The starting design is a 94-residue minibinder that lays a helix across a sheet of its target, acetyl-CoA carboxylase from Lacticaseibacillus (possibly just one domain), and pairs a strand with that sheet.

Target sequence: MTITQDIQLINQRIDTHFTRRHNTQYWLTAVYDRYDHCFNFFFWSHQRGFRQRSVPLHSLATTDIDAFAAVIAGIQAHTHLTIAYYGFTKERWPATGALIQKRPRDIETNAGLPF

Starting binder: EVRVEAAPGGREVVRFALDDGVVVVNAPRTFSAESLIIFLRHLRDGRVSPEDHEVVDAEDPSRRARVLDVTDPPPVSSASVDEELADELRRALR

Folding the sequences together gives this model.
Amino acid sequence: MTITQDIQLINQRIDTHFTRRHNTQYWLTAVYDRYDHCFNFFFWSHQRGFRQRSVPLHSLATTDIDAFAAVIAGIQAHTHLTIAYYGFTKERWPATGALIQKRPRDIETNAGLPF
Amino acid sequence: EVRVEAAPGGREVVRFALDDGVVVVNAPRTFSAESLIIFLRHLRDGRVSPEDHEVVDAEDPSRRARVLDVTDPPPVSSASVDEELADELRRALR
Repeated sequence: MTITQDIQLINQRIDTHFTRRHNTQYWLTAVYDRYDHCFNFFFWSHQRGFRQRSVPLHSLATTDIDAFAAVIAGIQAHTHLTIAYYGFTKERWPATGALIQKRPRDIETNAGLPF
Repeated sequence: EVRVEAAPGGREVVRFALDDGVVVVNAPRTFSAESLIIFLRHLRDGRVSPEDHEVVDAEDPSRRARVLDVTDPPPVSSASVDEELADELRRALR
């Protein structure tokens, strides 16, 4: 699957699930899985008074940060949903050199996720 | 090891081992294996509370899965959902 195909699949799946319900928060997460050498993308929704829901959108089978950044750019061109990043401690965006996770110590353990 | 058992209403109970633990998921028979594989990798990393969470199929919003049981808490662990387990899951669901 090409990078363009990865972006198209993710964005199609976002549109399928983003239904804009009342009292519902929506966001995306991107996870660098160093154990399985992939980047995982999730669509989240949490309607007040209901269980949180996640949609495992896609897994990008690479550790290439340039490929990841290209996919993120394609997502950001499509949606204004906030993207939270996990597993990117000390990793930097190739284009700017800025840290991907602005607070590297926010998630020193997996239990520190915003769930 | 992946085992699939029938459940009421055309759903399935999927049992699979992750490191030293067992995860039990209730899902419709048609639930996407890819969605479960991605979820399992996320669960292994301890990024979800199983009791307060539903997983939704990436292809079809009407297909939802719930974690019924986790024998051990998802560890901060080097273990992975490897390709062999992923292939077993793909075969077991569809």

Nothing here is measured: all structures and effects on binding come from a model.

On the binder's first helix, Ile38 nestles among target Asn40, Phe42, Pro56, His58 and Ser59, while Arg41 and Arg44 reach an acidic patch formed by target Asp33 and Asp36. On the binder's fourth strand, Glu54 and Val56 make backbone hydrogen bonds along target Gln52 to Ser54. Each mutant carries swaps in the binder and is compared with the parent, the best design so far.

The first mutant changes histidine 53 to tryptophan and proline 61 to histidine, both in loops. His53 lies against target Trp44 and Arg53 and hydrogen-bonds to Ser54; Pro61 rests on target Thr16 and His17. Predicted binding is greatly reduced, and no reliable pose emerges. Tryptophan may be too bulky for the histidine's niche, though either swap could be responsible.

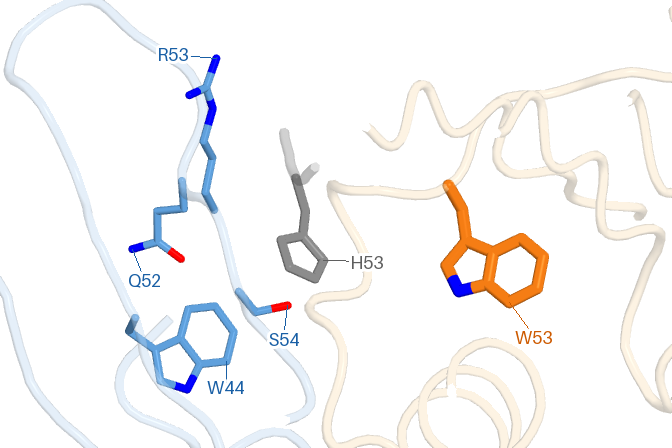
Histidine 53 to tryptophan on the parent's pose, with the old side chain gray, the new one orange, and target Trp44, Arg53 and Ser54 blue. These views use one predicted model apiece and draw its polar contacts as dashes; the discussion ignores those that don't recur across predictions.

Next come glutamate 34 to leucine and alanine 58 to isoleucine. Helical Glu34 grazes target His58, while loop residue Ala58 touches target Arg13 and bonds through its backbone to His17. The pair is expected to hurt badly. The binder's placement becomes uncertain, perhaps because branched isoleucine crowds the target's helix.

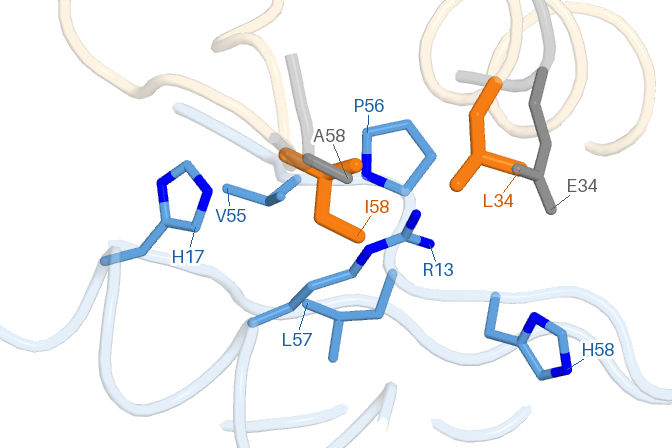
Alanine 58 to isoleucine and glutamate 34 to leucine on the parent's pose, near target Arg13, His17 and His58.

Arginine 41 to histidine, histidine 53 to tyrosine and arginine 66 to glutamate arrive together. Arg41 forms a salt bridge with target Asp36, His53 bonds to target Ser54, and Arg66, on the fifth strand, sits near target Arg51. The set is computed to be strongly unfavorable, with no dependable pose. Any relief of charge repulsion is probably outweighed by disturbing the other sites.

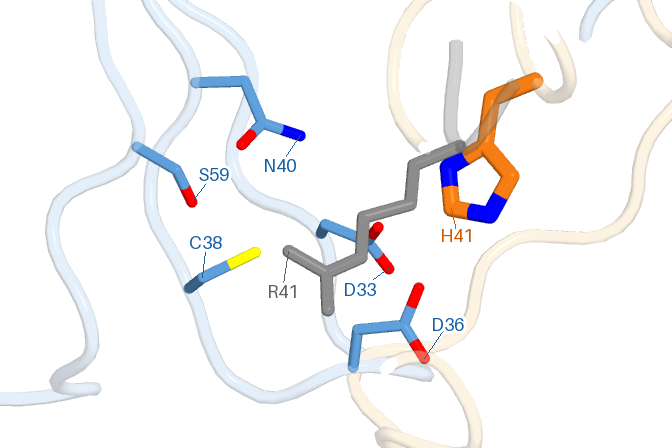
Arginine 41 to histidine on the parent's pose, near target Asp36 and Cys38.

Another mutant combines valine 48 to aspartate, arginine 66 to phenylalanine and valine 81 to glutamine. The loop valines respectively lean on target Trp44 and brush target Asp36; Arg66 neighbors target Arg51. This is predicted to destabilize the complex severely. No clear arrangement remains, and putting a charge against the tryptophan ring is one plausible cost.

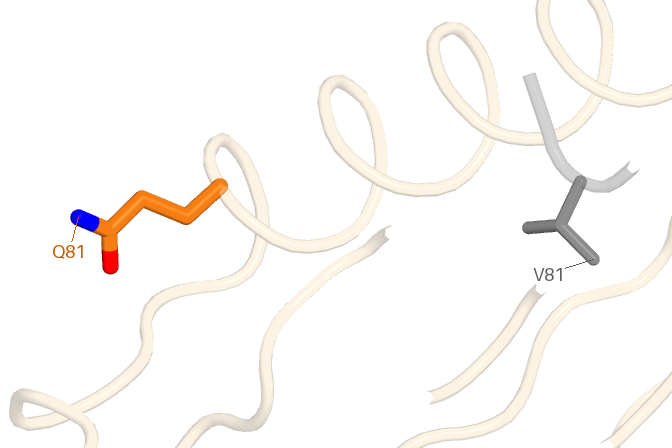
Valine 81 to glutamine on the parent's pose, with no target residue close enough to draw.

Around the paired strand, the swaps are histidine 53 to tyrosine, glutamate 54 to glutamine and valine 56 to glutamine. His53 meets target Trp44, Glu54 pairs with target Arg53, and Val56 contacts target His17, Arg53 and Val55. Predicted binding is sharply reduced, and the model cannot settle on a pose. Backbone pairing may need support from the charge and nonpolar packing removed here.

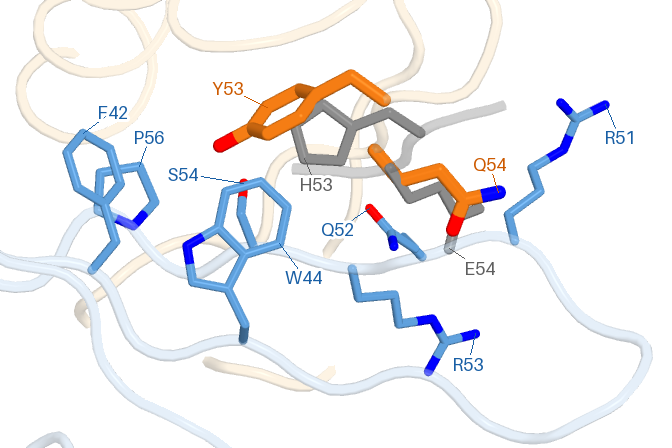
Histidine 53 to tyrosine and glutamate 54 to glutamine on the parent's pose, near target Trp44, Arg53 and Ser54.

Glutamate 34 to arginine comes with isoleucine 38 to alanine and aspartate 60 to serine. Glu34 skims target His58, Ile38 fills the site by target Phe42 and Pro56, and loop residue Asp60 has no lasting partner. These swaps are expected to hurt greatly. The pose is unresolved; alanine would likely leave a hollow beneath the helix.

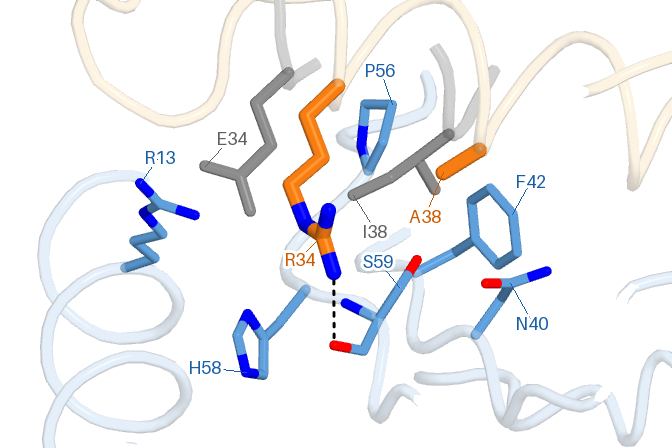
Isoleucine 38 to alanine and glutamate 34 to arginine, near target Arg13, Phe42 and Pro56.

The next pair is glutamate 54 to aspartate and aspartate 60 to tyrosine. Only Glu54 steadily engages the target, through strand pairing and its bridge to target Arg53. The result is computed to be highly unfavorable, without a trustworthy pose. Aspartate keeps the charge but may lack the reach, and the tyrosine could also interfere.

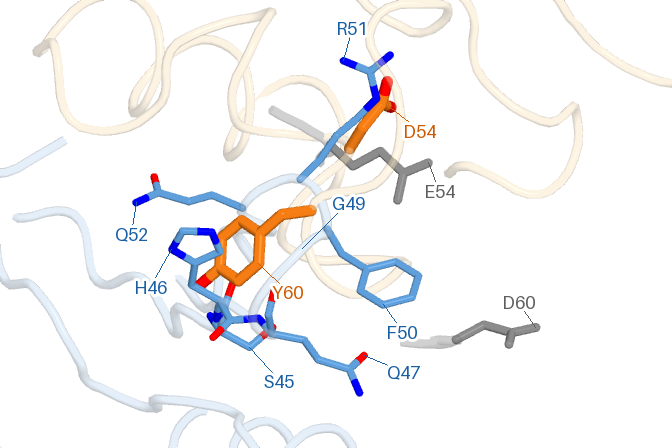
Glutamate 54 to aspartate and aspartate 60 to tyrosine on the parent's pose, with target Phe50, Arg51 and Gln52.

Arginine 44 to lysine is tried with glutamate 51 to arginine. Arg44 bridges to target Asp33 and Asp36 and lies on Tyr35, while the loop backbone of binder Glu51 bonds to target Arg51. Predicted binding is essentially unchanged, so the parent stays. Neither new residue holds a contact, although binder Val81 gains a backbone hydrogen bond to target Asp36. The lost interactions seem dispensable, or else compensated.

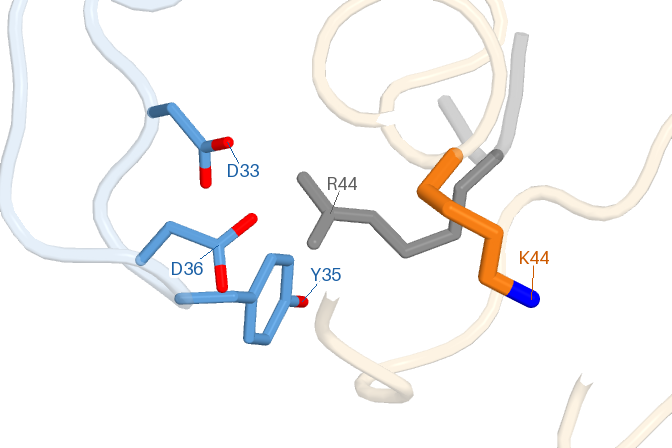
Arginine 44 to lysine, beside target Asp33, Tyr35 and Asp36.

Histidine 42 to tryptophan and arginine 47 to tyrosine follow. Helical His42 touches target Phe42, and loop residue Arg47 touches target Tyr86 and Phe115. Together they are predicted to destabilize the complex greatly. No convincing pose survives, suggesting that even aromatic surroundings may lack room for these rings.

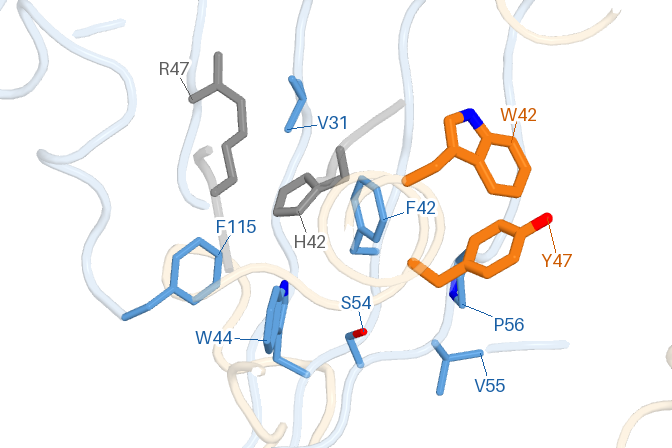
Arginine 47 to tyrosine and histidine 42 to tryptophan on the parent's pose, near target Phe42, Trp44 and Phe115.

Aspartate 19 to proline is paired with aspartate 45 to threonine. Asp19 is in a loop without steady target contacts, whereas helical Asp45 lies close to target Asp33. Predicted binding is improved, and this mutant becomes the parent. Thr45 settles against target Asp33 and Tyr35, while Pro19 stays unengaged. Binder Arg44 loses its bridge to target Asp33, and binder Ser80 its hydrogen bond to target Asp36. Relieving repulsion between acids is the likeliest benefit, though proline may contribute.

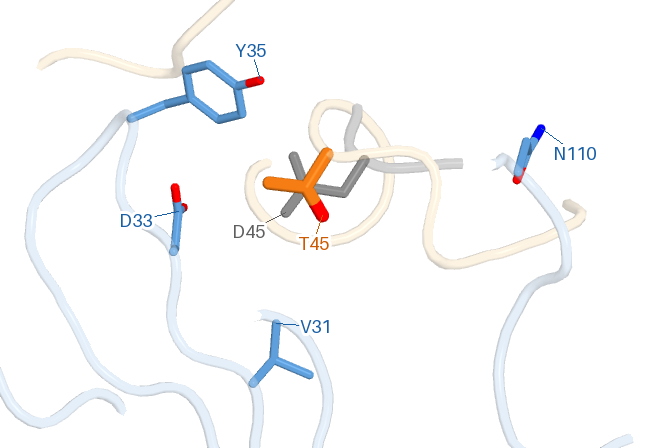
Aspartate 45 to threonine, beside target Asp33 and Tyr35.

This parent receives glutamate 54 to aspartate, valine 56 to alanine and alanine 58 to leucine. Glu54 bridges to target Arg53, Val56 lies against target Arg53 and Val55, and Ala58 meets target Arg13 and His17. The combination is expected to hurt severely. Strand pairing persists and Leu58 still touches target Arg13, but the salt bridge, the valine's packing and the bond to target His17 disappear. The binder shifts, pulling its Ile38 away from target His58 and Ser59. Backbone bonds alone appear insufficient to hold it in position.

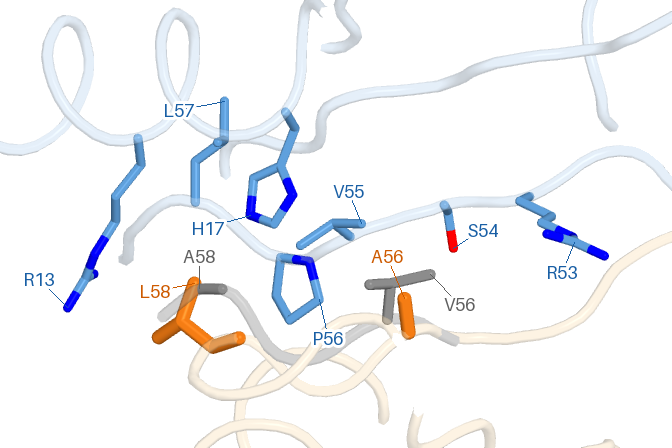
Alanine 58 to leucine and valine 56 to alanine, near target Arg13, His17 and Arg53.

Threonine 30 to serine, in a loop, and glutamate 83 to arginine, on the second helix, alter residues with no persistent target contact. The pair is computed to be favorable and is carried forward. Neither replacement engages the target, but binder Val48 regains its starting contact with target Trp44. The effect may be indirect; the contacts do not reveal how.

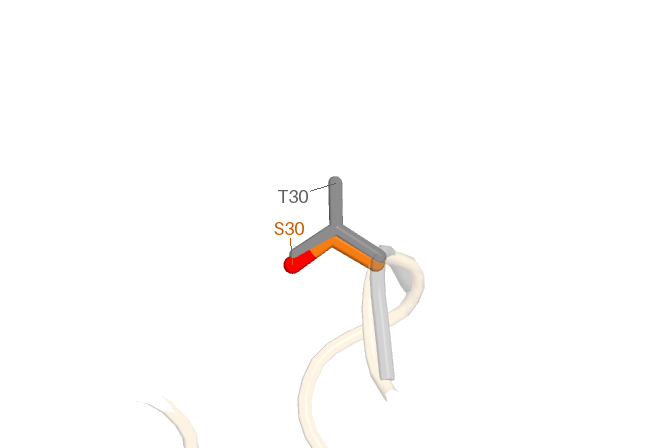
Threonine 30 to serine, with no target residue close enough to draw.

Next are threonine 45 to serine and glutamate 88 to arginine. Thr45 touches target Asp33, while Glu88, on the second helix, has no regular partner on the target. Predicted binding is about the same, and the parent is retained. Neither new residue makes a steady contact, which suggests that losing the acid at position 45 matters more than threonine's packing.

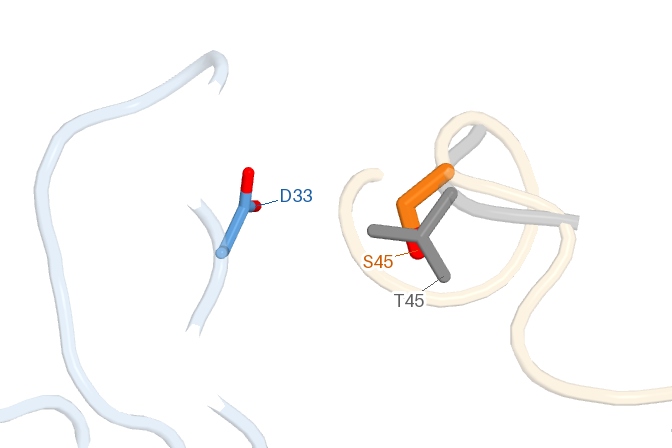
Threonine 45 to serine, beside target Asp33.

Threonine 45 to serine and glutamate 88 to arginine now return with glutamate 12 to leucine, on the second strand. Of the old residues, only Thr45 contacts the target, at Asp33. This set is expected to help, and all three swaps enter the parent. None of the new residues steadily touches the target. Comparison with the previous mutant points to Leu12, at least in this background, though the contacts offer no explanation.

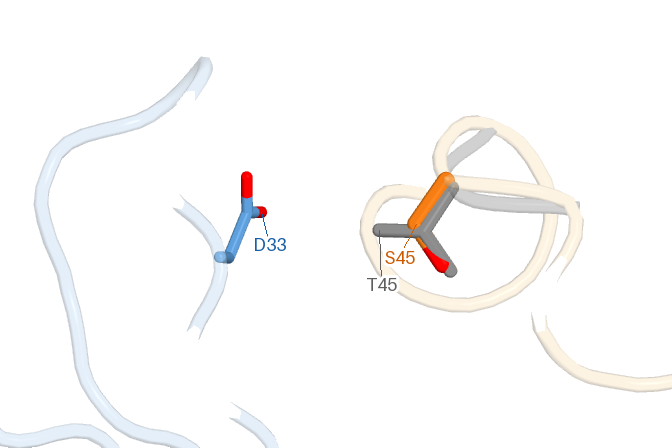
Threonine 45 to serine in this mutant, with target Asp33.

Glutamate 54 to lysine is combined with arginine 66 to proline. Glu54 still pairs with target Arg53, and Arg66 remains near target Arg51. Predicted binding is drastically reduced, leaving the pose undetermined. Lysine probably turns attraction into repulsion, and proline, lacking a backbone amide hydrogen, may disrupt the fifth strand.

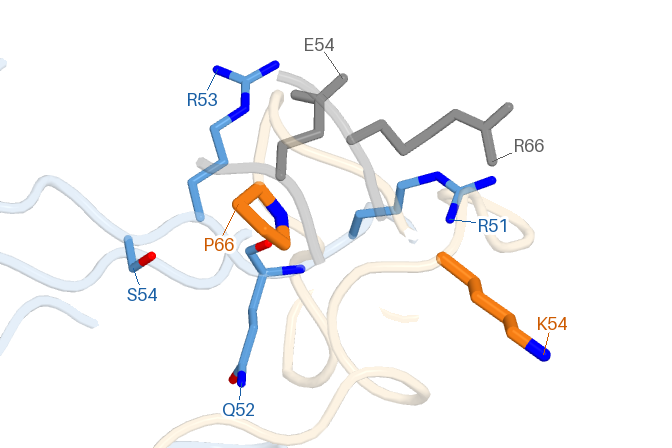
Glutamate 54 to lysine and arginine 66 to proline on the parent's pose, near target Arg51 and Arg53.

Isoleucine 38 to tryptophan comes with arginine 47 to tyrosine and valine 56 to tryptophan. Ile38 sits by target Phe42, and Val56 by target His17 and Arg53. In this parent, Arg47 touches target Tyr86 and Gly87, bridges to Asp106 and makes a backbone bond with Glu108. The mutant is computed to be very unfavorable and cannot be placed reliably. The tryptophans likely overfill their sites, and tyrosine cannot supply the salt bridge.

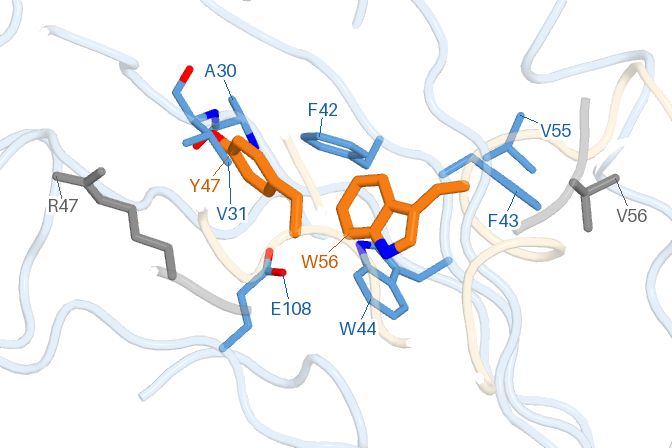
Arginine 47 to tyrosine and valine 56 to tryptophan on the parent's pose, with target Phe42, Trp44, Val55 and Glu108.

The best design overall carries Leu12, Pro19, Ser30, Ser45, Arg83 and Arg88. Its interface is modelled with confidence, and its predicted binding is greatly improved over the start.

Final binder: EVRVEAAPGGRLVVRFALPDGVVVVNAPRSFSAESLIIFLRHLRSGRVSPEDHEVVDAEDPSRRARVLDVTDPPPVSSASVDRELADRLRRALR

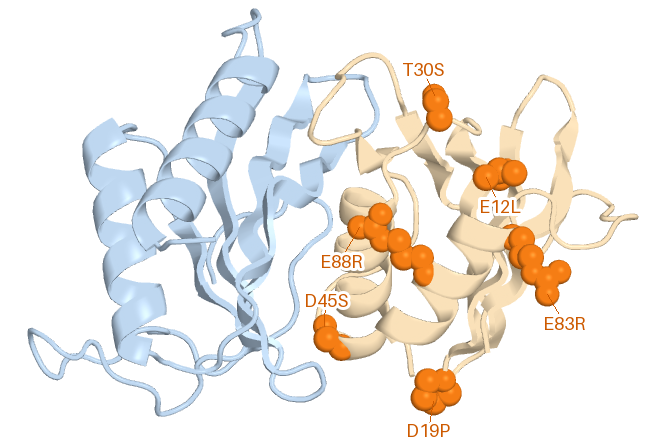
The final complex, with the target pale blue, the binder pale orange and side chains that differ from the start as orange spheres.

The predictions favor keeping the binder's central contacts: medium-sized aliphatic side chains at Ile38 and Val56, a nonpolar Val48 against target Trp44, histidines at 42 and 53 by target Phe42 and Ser54, and a small Ala58 beside the target's helix. They also favor matched charges, with binder Glu54 reaching target Arg53 from the paired strand, binder Arg41 and Arg47 meeting target Asp36 and Asp106, and a small neutral residue at 45 near target Asp33. Because the swaps come in groups, these individual preferences remain inferences. The changes to avoid appear to be bulky aromatics in the central sites, trimmed hydrophobic anchors, a shortened or reversed charge at 54, and an acid facing the target's acidic patch.